Nanobody designs against the bacterial toxin YhaV

Target, YhaV: MQRHGWTLLFHDHFIGQLLKLRAAVLRAQEGDPEGFNVKFFRALLHLVQDVVPNDPARDEYRQGNTLGPAHRHWRRAKLGRRYRLFFRYDSKSKIIVYAWINDAQTLRSAGDKSDPYAVFQKMLARGNPPEDWDNLVSASRQDWDTQP

Starting nanobody, numbered sequentially along the chain: EVQLLESGGGLVQAGDSLRLSCAASGRGFRDYAMGWFRQAPGKEREFVAAISRIHGEAYYADSVKGRFTISRDNAKNTVYLQMNSLKPEDTAIYYCAATRAYSSSKYYNPSNYAYWGQGTQVTVSS

The two are predicted to dock like this:
Amino acid sequence: MQRHGWTLLFHDHFIGQLLKLRAAVLRAQEGDPEGFNVKFFRALLHLVQDVVPNDPARDEYRQGNTLGPAHRHWRRAKLGRRYRLFFRYDSKSKIIVYAWINDAQTLRSAGDKSDPYAVFQKMLARGNPPEDWDNLVSASRQDWDTQP
Amino acid sequence: EVQLLESGGGLVQAGDSLRLSCAASGRGFRDYAMGWFRQAPGKEREFVAAISRIHGEAYYADSVKGRFTISRDNAKNTVYLQMNSLKPEDTAIYYCAATRAYSSSKYYNPSNYAYWGQGTQVTVSS
Repeated sequence: MQRHGWTLLFHDHFIGQLLKLRAAVLRAQEGDPEGFNVKFFRALLHLVQDVVPNDPARDEYRQGNTLGPAHRHWRRAKLGRRYRLFFRYDSKSKIIVYAWINDAQTLRSAGDKSDPYAVFQKMLARGNPPEDWDNLVSASRQDWDTQP
Repeated sequence: EVQLLESGGGLVQAGDSLRLSCAASGRGFRDYAMGWFRQAPGKEREFVAAISRIHGEAYYADSVKGRFTISRDNAKNTVYLQMNSLKPEDTAIYYCAATRAYSSSKYYNPSNYAYWGQGTQVTVSS
């Protein structure tokens, strides 16, 4: 998927999250078509497909040392007050990789071990998603909505 | 997850040209770098050419540079190998292969490819 001159890739973690959200949206359309899951999924897709690709280098996406000094290349986009979308980009290749977003069990709460930054930092420490750019791209796909 | 089918092999004379095709079935063809490998009787499978998944950059074994051209058509889910100025030493079974690897340093080793075709025979007589 190409948007604003960027190639969008979706890490396997994020693909699983998108498919789960899509399933929740399909269920909600039967009973609550304007509920939280529908609005959240629409906002997330807009952020992923339009807002971030318009300029992934925006200063507001920098997280400094919050993930630790070894992980400064990771960016995050805020979705409402308590959700954080983690991604990386490479300007030479024009690639954006979306890796993970927190859920209702990992809402933003500074100092809490369930905080999105604490959770994602532990995921990076375990090597999944990989910190290495080549391995990260290799674990990522363009077509998230056609996966089995 | 992806199935690969080679075609276009045959018997030709030295100096002739031949074009191999590799049709991919399944989804996600654009997420694969594609390679061509060959195996002559009594020899190990050797790298011939590869084409990257995102930018379509081509890579060649020294023995085929300037004679062979790899290309891909993402709309047709197909990769091609144009083989010009064929020599008897090009005689082999040619295999198409697919990998998710991004780094070109991984394209040269057959162990980095997860999916393989059945192969197509190319025979070059003198």

All structures and binding outcomes here were computed, and none was checked by experiment.

The first design combined R30K, D31G, R53P and Y102V, which sharply reduced predicted affinity for the target. In the starting nanobody, R30 formed a salt bridge with target D143, while D31 lay against target R141 and Q142. Binder R53 hydrogen-bonded to the target backbone at V137 and S140, and binder Y102 rested on target I95, D134 and V137. With all three binding loops altered, the variant could not be placed reliably, and no single change could be blamed. The starting sequence remained the working design.

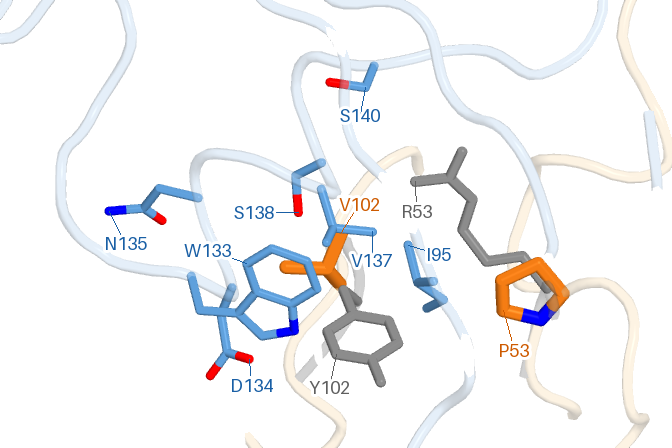
Y102V and R53P laid onto the earlier pose near target I95, D134, V137 and S140, with old side chains gray, new ones orange and target residues blue. The close-ups each come from a single predicted structure, whose polar contacts are dashed; the discussion ignores those that don't recur across predictions.

The D31E variant was predicted to bind much worse. The original aspartate in CDR1 touched target R141 and Q142 and hydrogen-bonded to the Q142 backbone, despite sitting near the like charge of target D143. Glutamate gave no dependable bound structure. Since it keeps the charge and adds a methylene group, the extra reach may have been a poor fit for this backbone contact.

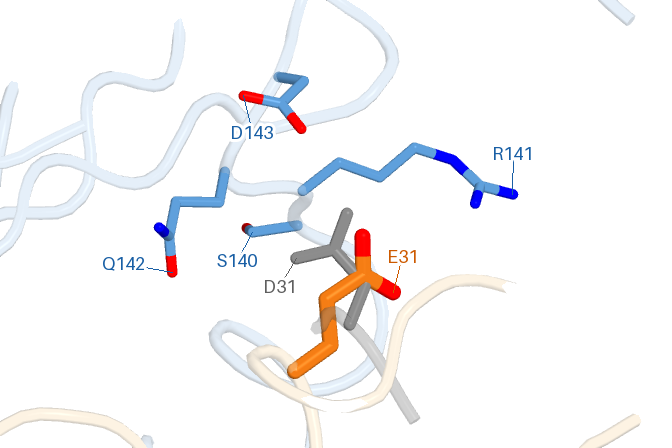
D31E beside target S140, R141, Q142 and D143.

The change I54V, in CDR2, was computed to stabilize binding. Isoleucine had touched target I95, whereas valine lay against both T7 and I95 on the target's strands. Both side chains are nonpolar and branch close to the backbone, so the gain probably came from the smaller one fitting this surface better. I54V was carried into the working design.

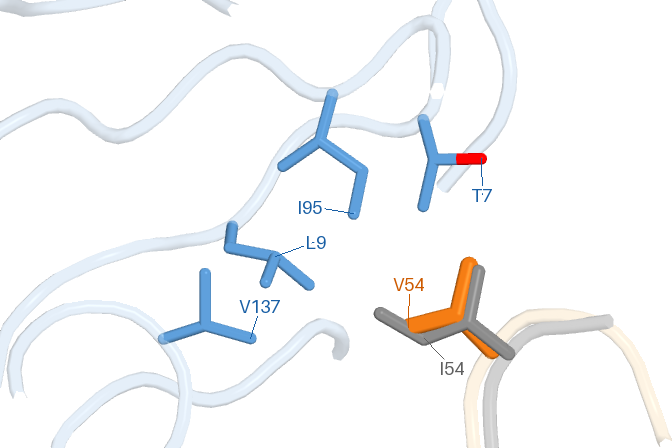
I54V with target T7, L9, I95 and V137.

Against the target, the D31N form was predicted to perform far worse than the working design. Like aspartate, asparagine touched target R141 and hydrogen-bonded to the backbone of target Q142. Elsewhere in CDR1, binder R27 lost its contact with target T146. That may have reflected a shift in the loop, but the contacts at position 31 did not explain so large a drop. The change was set aside.

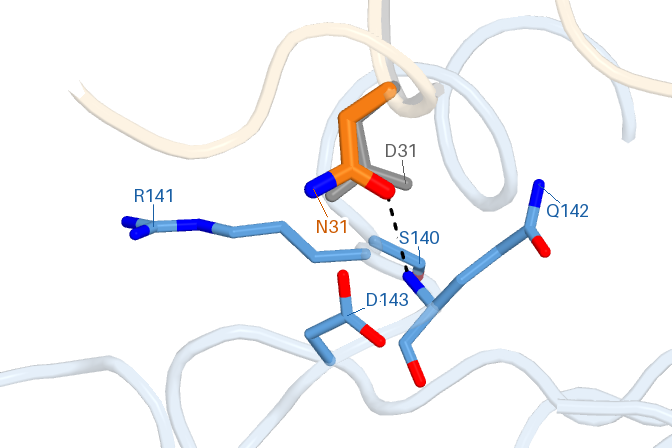
D31N beside target S140, R141, Q142 and D143.

With A101Y in place, the modelled nanobody engaged the target better than the working design did. This CDR3 position only grazed target S138, whether it held alanine or tyrosine, so direct contacts did not account for the gain. One possibility is that the large ring helped hold the loop in a useful shape. A101Y joined I54V in the working design.

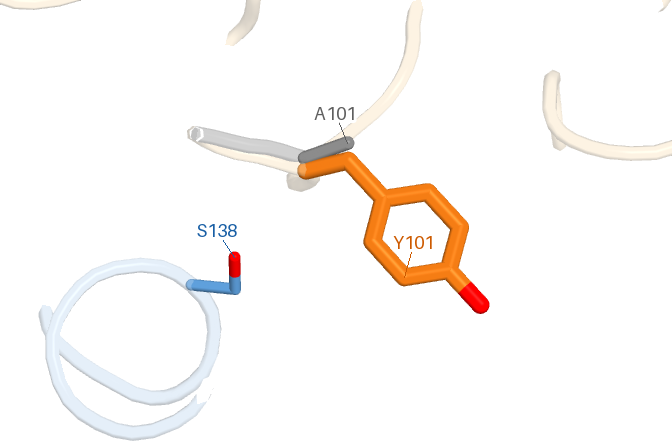
A101Y near target S138.

Versus the working design, a variant carrying R27N, R30I, D31I and Y101K was predicted to be a far weaker binder. Beforehand, binder R27 had touched target T146 and hydrogen-bonded to its backbone, R30 had paired with target D143, and D31 had bonded to the backbone of target Q142. Binder Y101 had made little contact. No convincing complex emerged for the variant. Losing several polar CDR1 contacts together was a plausible cause, although the effects of the four changes could not be separated, and the design was dropped.

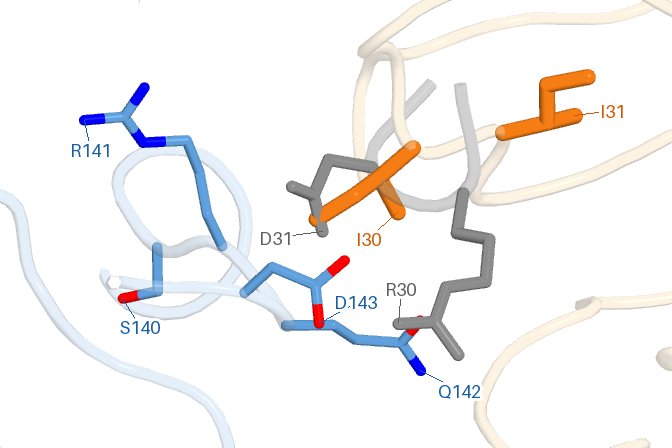
R30I and D31I with target S140, R141, Q142 and D143.

The D31A substitution greatly reduced predicted affinity. Alanine has no side-chain group to replace the aspartate's hydrogen bond to the backbone of target Q142, and it offers less surface to target R141. The variant had no reliable placement on the target, which suggested that a small side chain alone was not enough here. The working design kept D31.

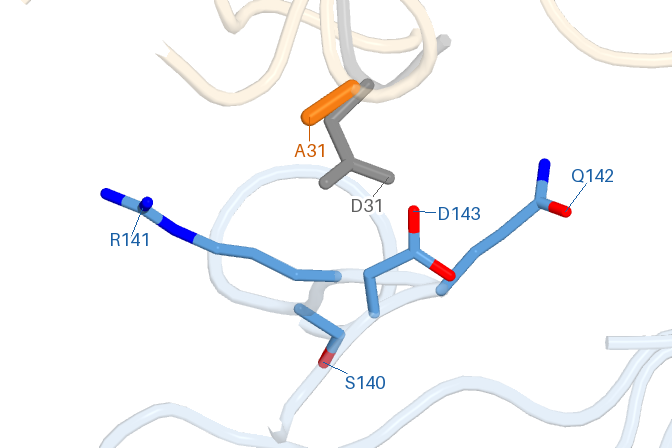
D31A laid onto the earlier pose beside target S140, R141, Q142 and D143.

A design with R27Y, R30S, D31Y and R100I was expected to bind much worse. It replaced the CDR1 side chains that met target T146, D143, R141 and Q142. It also removed the CDR3 arginine, which at this stage formed a salt bridge with target D12, bonded to the backbone of target S138 and leaned against target R141. Isoleucine cannot supply those polar interactions, but the bound arrangement was too uncertain to show what took their place. The loss belonged to the set as a whole, and it was not kept.

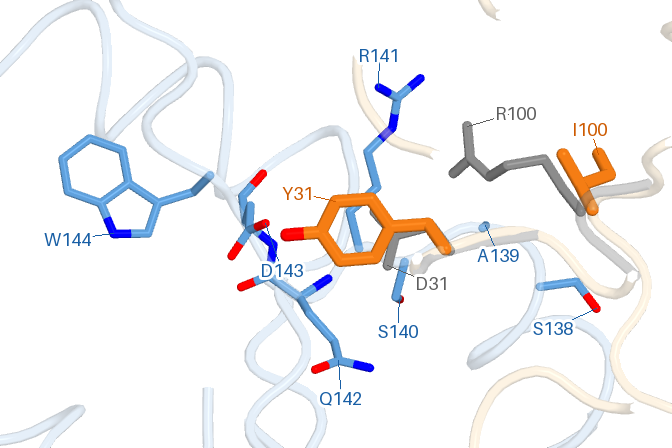
R100I and D31Y laid onto the earlier pose along target S138 to W144.

The change Y102F was computed to be strongly destabilizing for binding. The CDR3 tyrosine had lain across target I95 and the helix residues D134 and V137, with its own backbone hydrogen-bonded to target S138. Phenylalanine still touched I95 and V137 but no longer rested on D134, and its backbone bond moved from S138 to D134. The hydroxyl therefore seemed to help seat the residue along the helix, even though no hydrogen bond was seen for the hydroxyl itself. Y102 stayed.

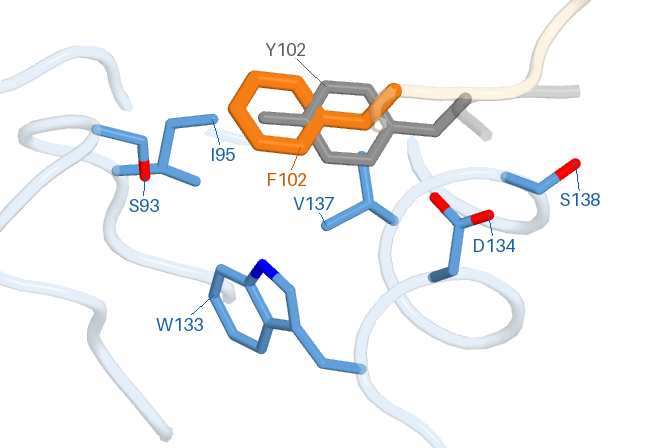
Y102F among target I95, W133, D134, V137 and S138.

The S103T form performed worse than the working design in the prediction. Serine and threonine at this CDR3 position both sat against D134 on the target helix, so the contacts gave no clear reason. Threonine's extra methyl group may have crowded the site or altered the loop's preferred shape. The change was not kept.

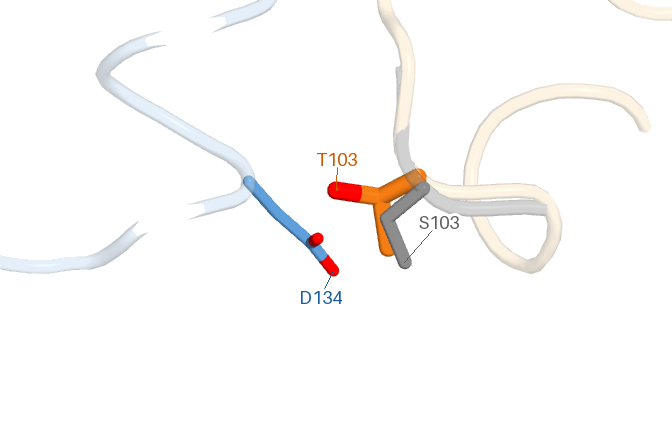
S103T next to target D134.

With S103Y in place, predicted engagement of the target was far poorer than with the working design. Tyrosine touched target D134, as serine had, and found no additional partner for its ring. The contacts again left the loss unexplained, though a larger penalty for a larger residue was consistent with limited room beside the helix. The working design was unchanged.

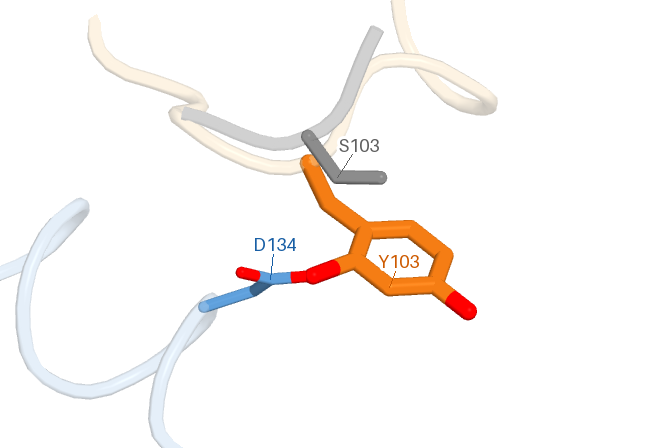
S103Y next to target D134.

Versus the working design, the variant combining R30I, D31N, R53W and S103P was predicted to be the stronger binder. In CDR1, I30 gave up the salt bridge to target D143, lay against that residue instead, and used its own backbone to hydrogen-bond to target Q142. Binder N31 kept the aspartate's contacts with target R141 and the Q142 backbone and added a hydrogen bond to D143. In CDR2, R53 had touched target V137 and bonded to the target backbone at V137, S138 and S140. W53 instead spread over target L9, V137 and Q142, with a bond from its own backbone to Q142. Binder P103 stayed against target D134. Nearby, binder R100 gained a bond to the backbone of target S140, and binder Y102 gained contact with target S138.

The broad tryptophan ring plausibly suited the nonpolar patch at target L9 and V137, and proline may have stiffened CDR3, but no one change could be credited. D31N had fared very poorly alone, so its effect apparently depended on the residues around it. All four changes entered the working design.

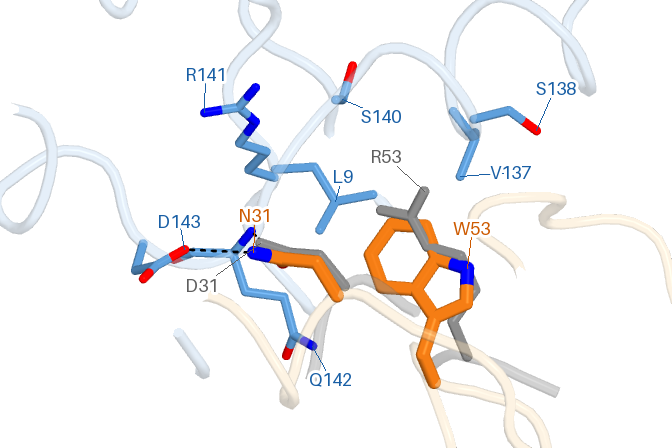
R53W and D31N with target L9, V137, R141, Q142 and D143.

The I30D substitution reduced predicted affinity. The binder backbone at position 30 still bonded to target Q142, but where isoleucine had rested on target D143, aspartate now placed a negative charge close to it. Binder N31 also lost its hydrogen bond to D143. Repulsion between the carboxylates was the likely cause, and I30 was retained.

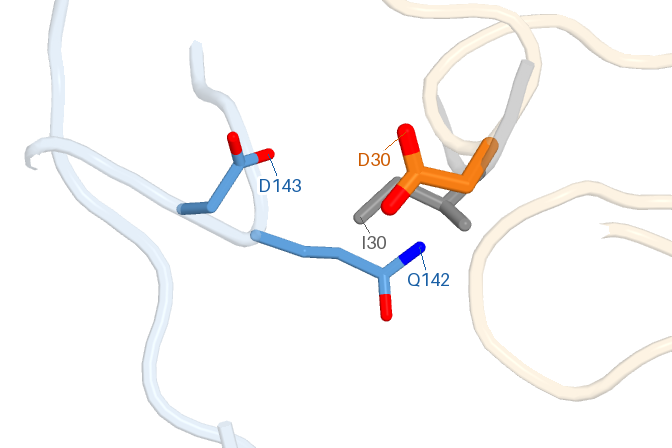
I30D beside target Q142 and D143.

The R100K variant was also predicted to bind worse. Lysine kept the hydrogen bonds to the target backbone at S138 and S140, and it avoided arginine's close approach to the positive charge of target R141. The contacts thus did not explain the result. Arginine's flat guanidinium group may have offered better bonding geometry than lysine's amine. R100 stayed in the working design.

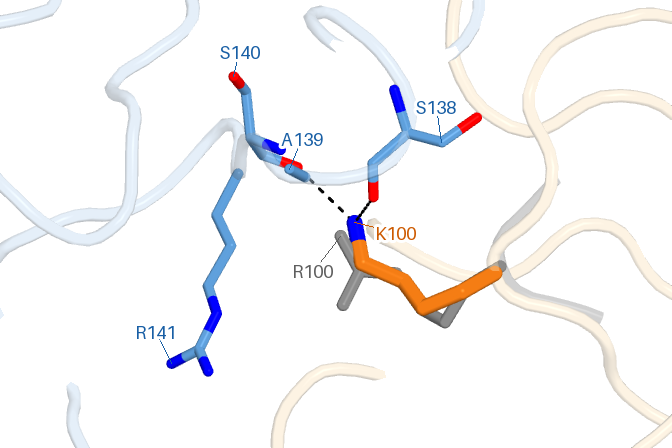
R100K along target S138, A139, S140 and R141.

The change Y102P was computed to destabilize binding severely. Tyrosine had covered target I95, D134, V137 and S138 while bonding to S138 through its backbone, and the proline variant yielded no trustworthy complex. Proline lacks both the aromatic ring and a backbone NH, and it restricts loop shape, so any of these could have contributed. The change was discarded.

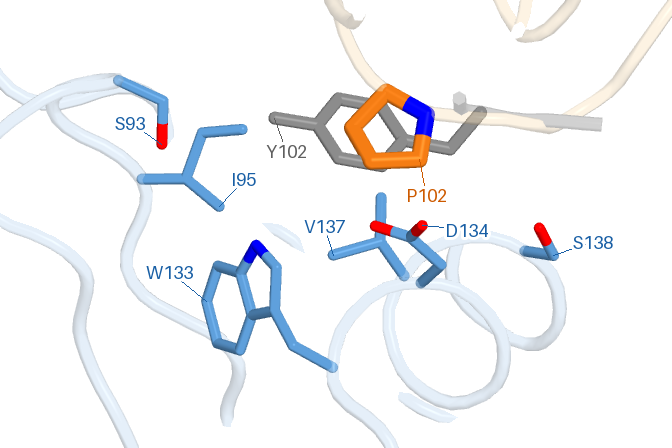
Y102P among target I95, W133, D134, V137 and S138.

Against the target, the Y101A form was predicted to perform far worse than the working design. Restoring the original alanine left the marginal contact with target S138 as it was, but neighboring binder Y102 no longer rested on S138. New contacts from binder R27 to target P148 and from binder H55 to target T7 did not compensate. This suggested that Y101 acted indirectly, perhaps by positioning its neighbor, and it was kept.

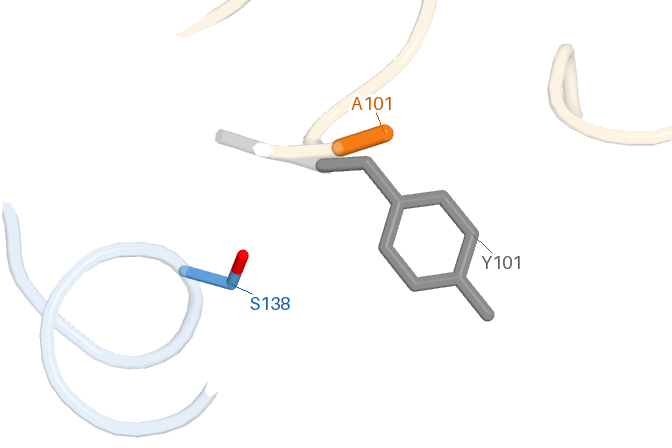
Y101A near target S138.

With Y101L in place, the modelled nanobody engaged the target far less well than the working design did. Leucine, like tyrosine, only brushed target S138, and binder Y102 again lost its close fit against that residue. Binder R27 gained a hydrogen bond to the backbone of target T146 without rescuing the design. Nonpolar bulk alone was apparently insufficient at position 101, pointing to a role for tyrosine's ring or hydroxyl. The change was not adopted.

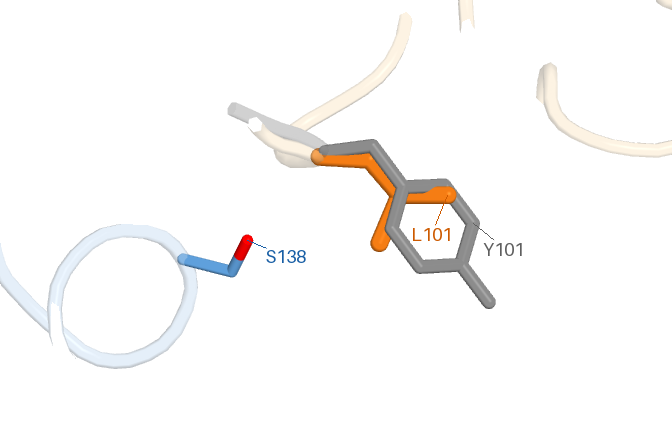
Y101L near target S138.

The best design overall carried R30I, D31N, R53W, I54V, A101Y and S103P. It was predicted to bind far better than the starting nanobody, and its interface was modelled with confidence.

Final nanobody: EVQLLESGGGLVQAGDSLRLSCAASGRGFINYAMGWFRQAPGKEREFVAAISWVHGEAYYADSVKGRFTISRDNAKNTVYLQMNSLKPEDTAIYYCAATRYYPSSKYYNPSNYAYWGQGTQVTVSS

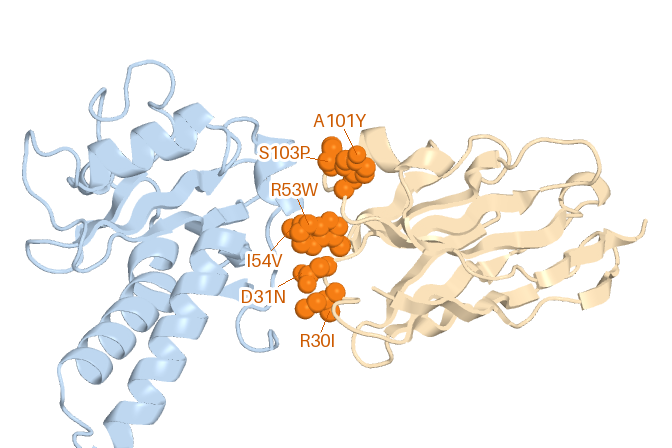
The whole final complex, with the target pale blue, the binder pale orange and the side chains that differ from the start as orange spheres.

The predictions favored a binder that covered the target's T7, L9 and I95 strand surface and the helix around D134 to S138, while hydrogen-bonding along the target loop from S140 to D143. In CDR3, they favored arginine at 100 for bonds to the target backbone, tyrosine at 102 against the helix, and tyrosine at 101 despite its slight direct contact. Position 103 did best with a compact residue, serine or, in the final combination, proline. In CDR2, the preferred arrangement had a large aromatic at 53 and a small nonpolar valine at 54, with H55, which was never varied, bonding to the backbone of target S93. In CDR1, position 31 called for a short polar side chain able to bond to the backbone of target Q142, with asparagine favored only alongside binder I30, W53 and P103, which were supported as a set.

The predictions argued against a negative charge at binder position 30, glutamate or alanine at 31, alanine or leucine at 101, proline at 102, and threonine or tyrosine at 103. Even the conservative changes Y102F and R100K lowered predicted affinity, so at those positions the exact side chain appeared to matter more than its general class.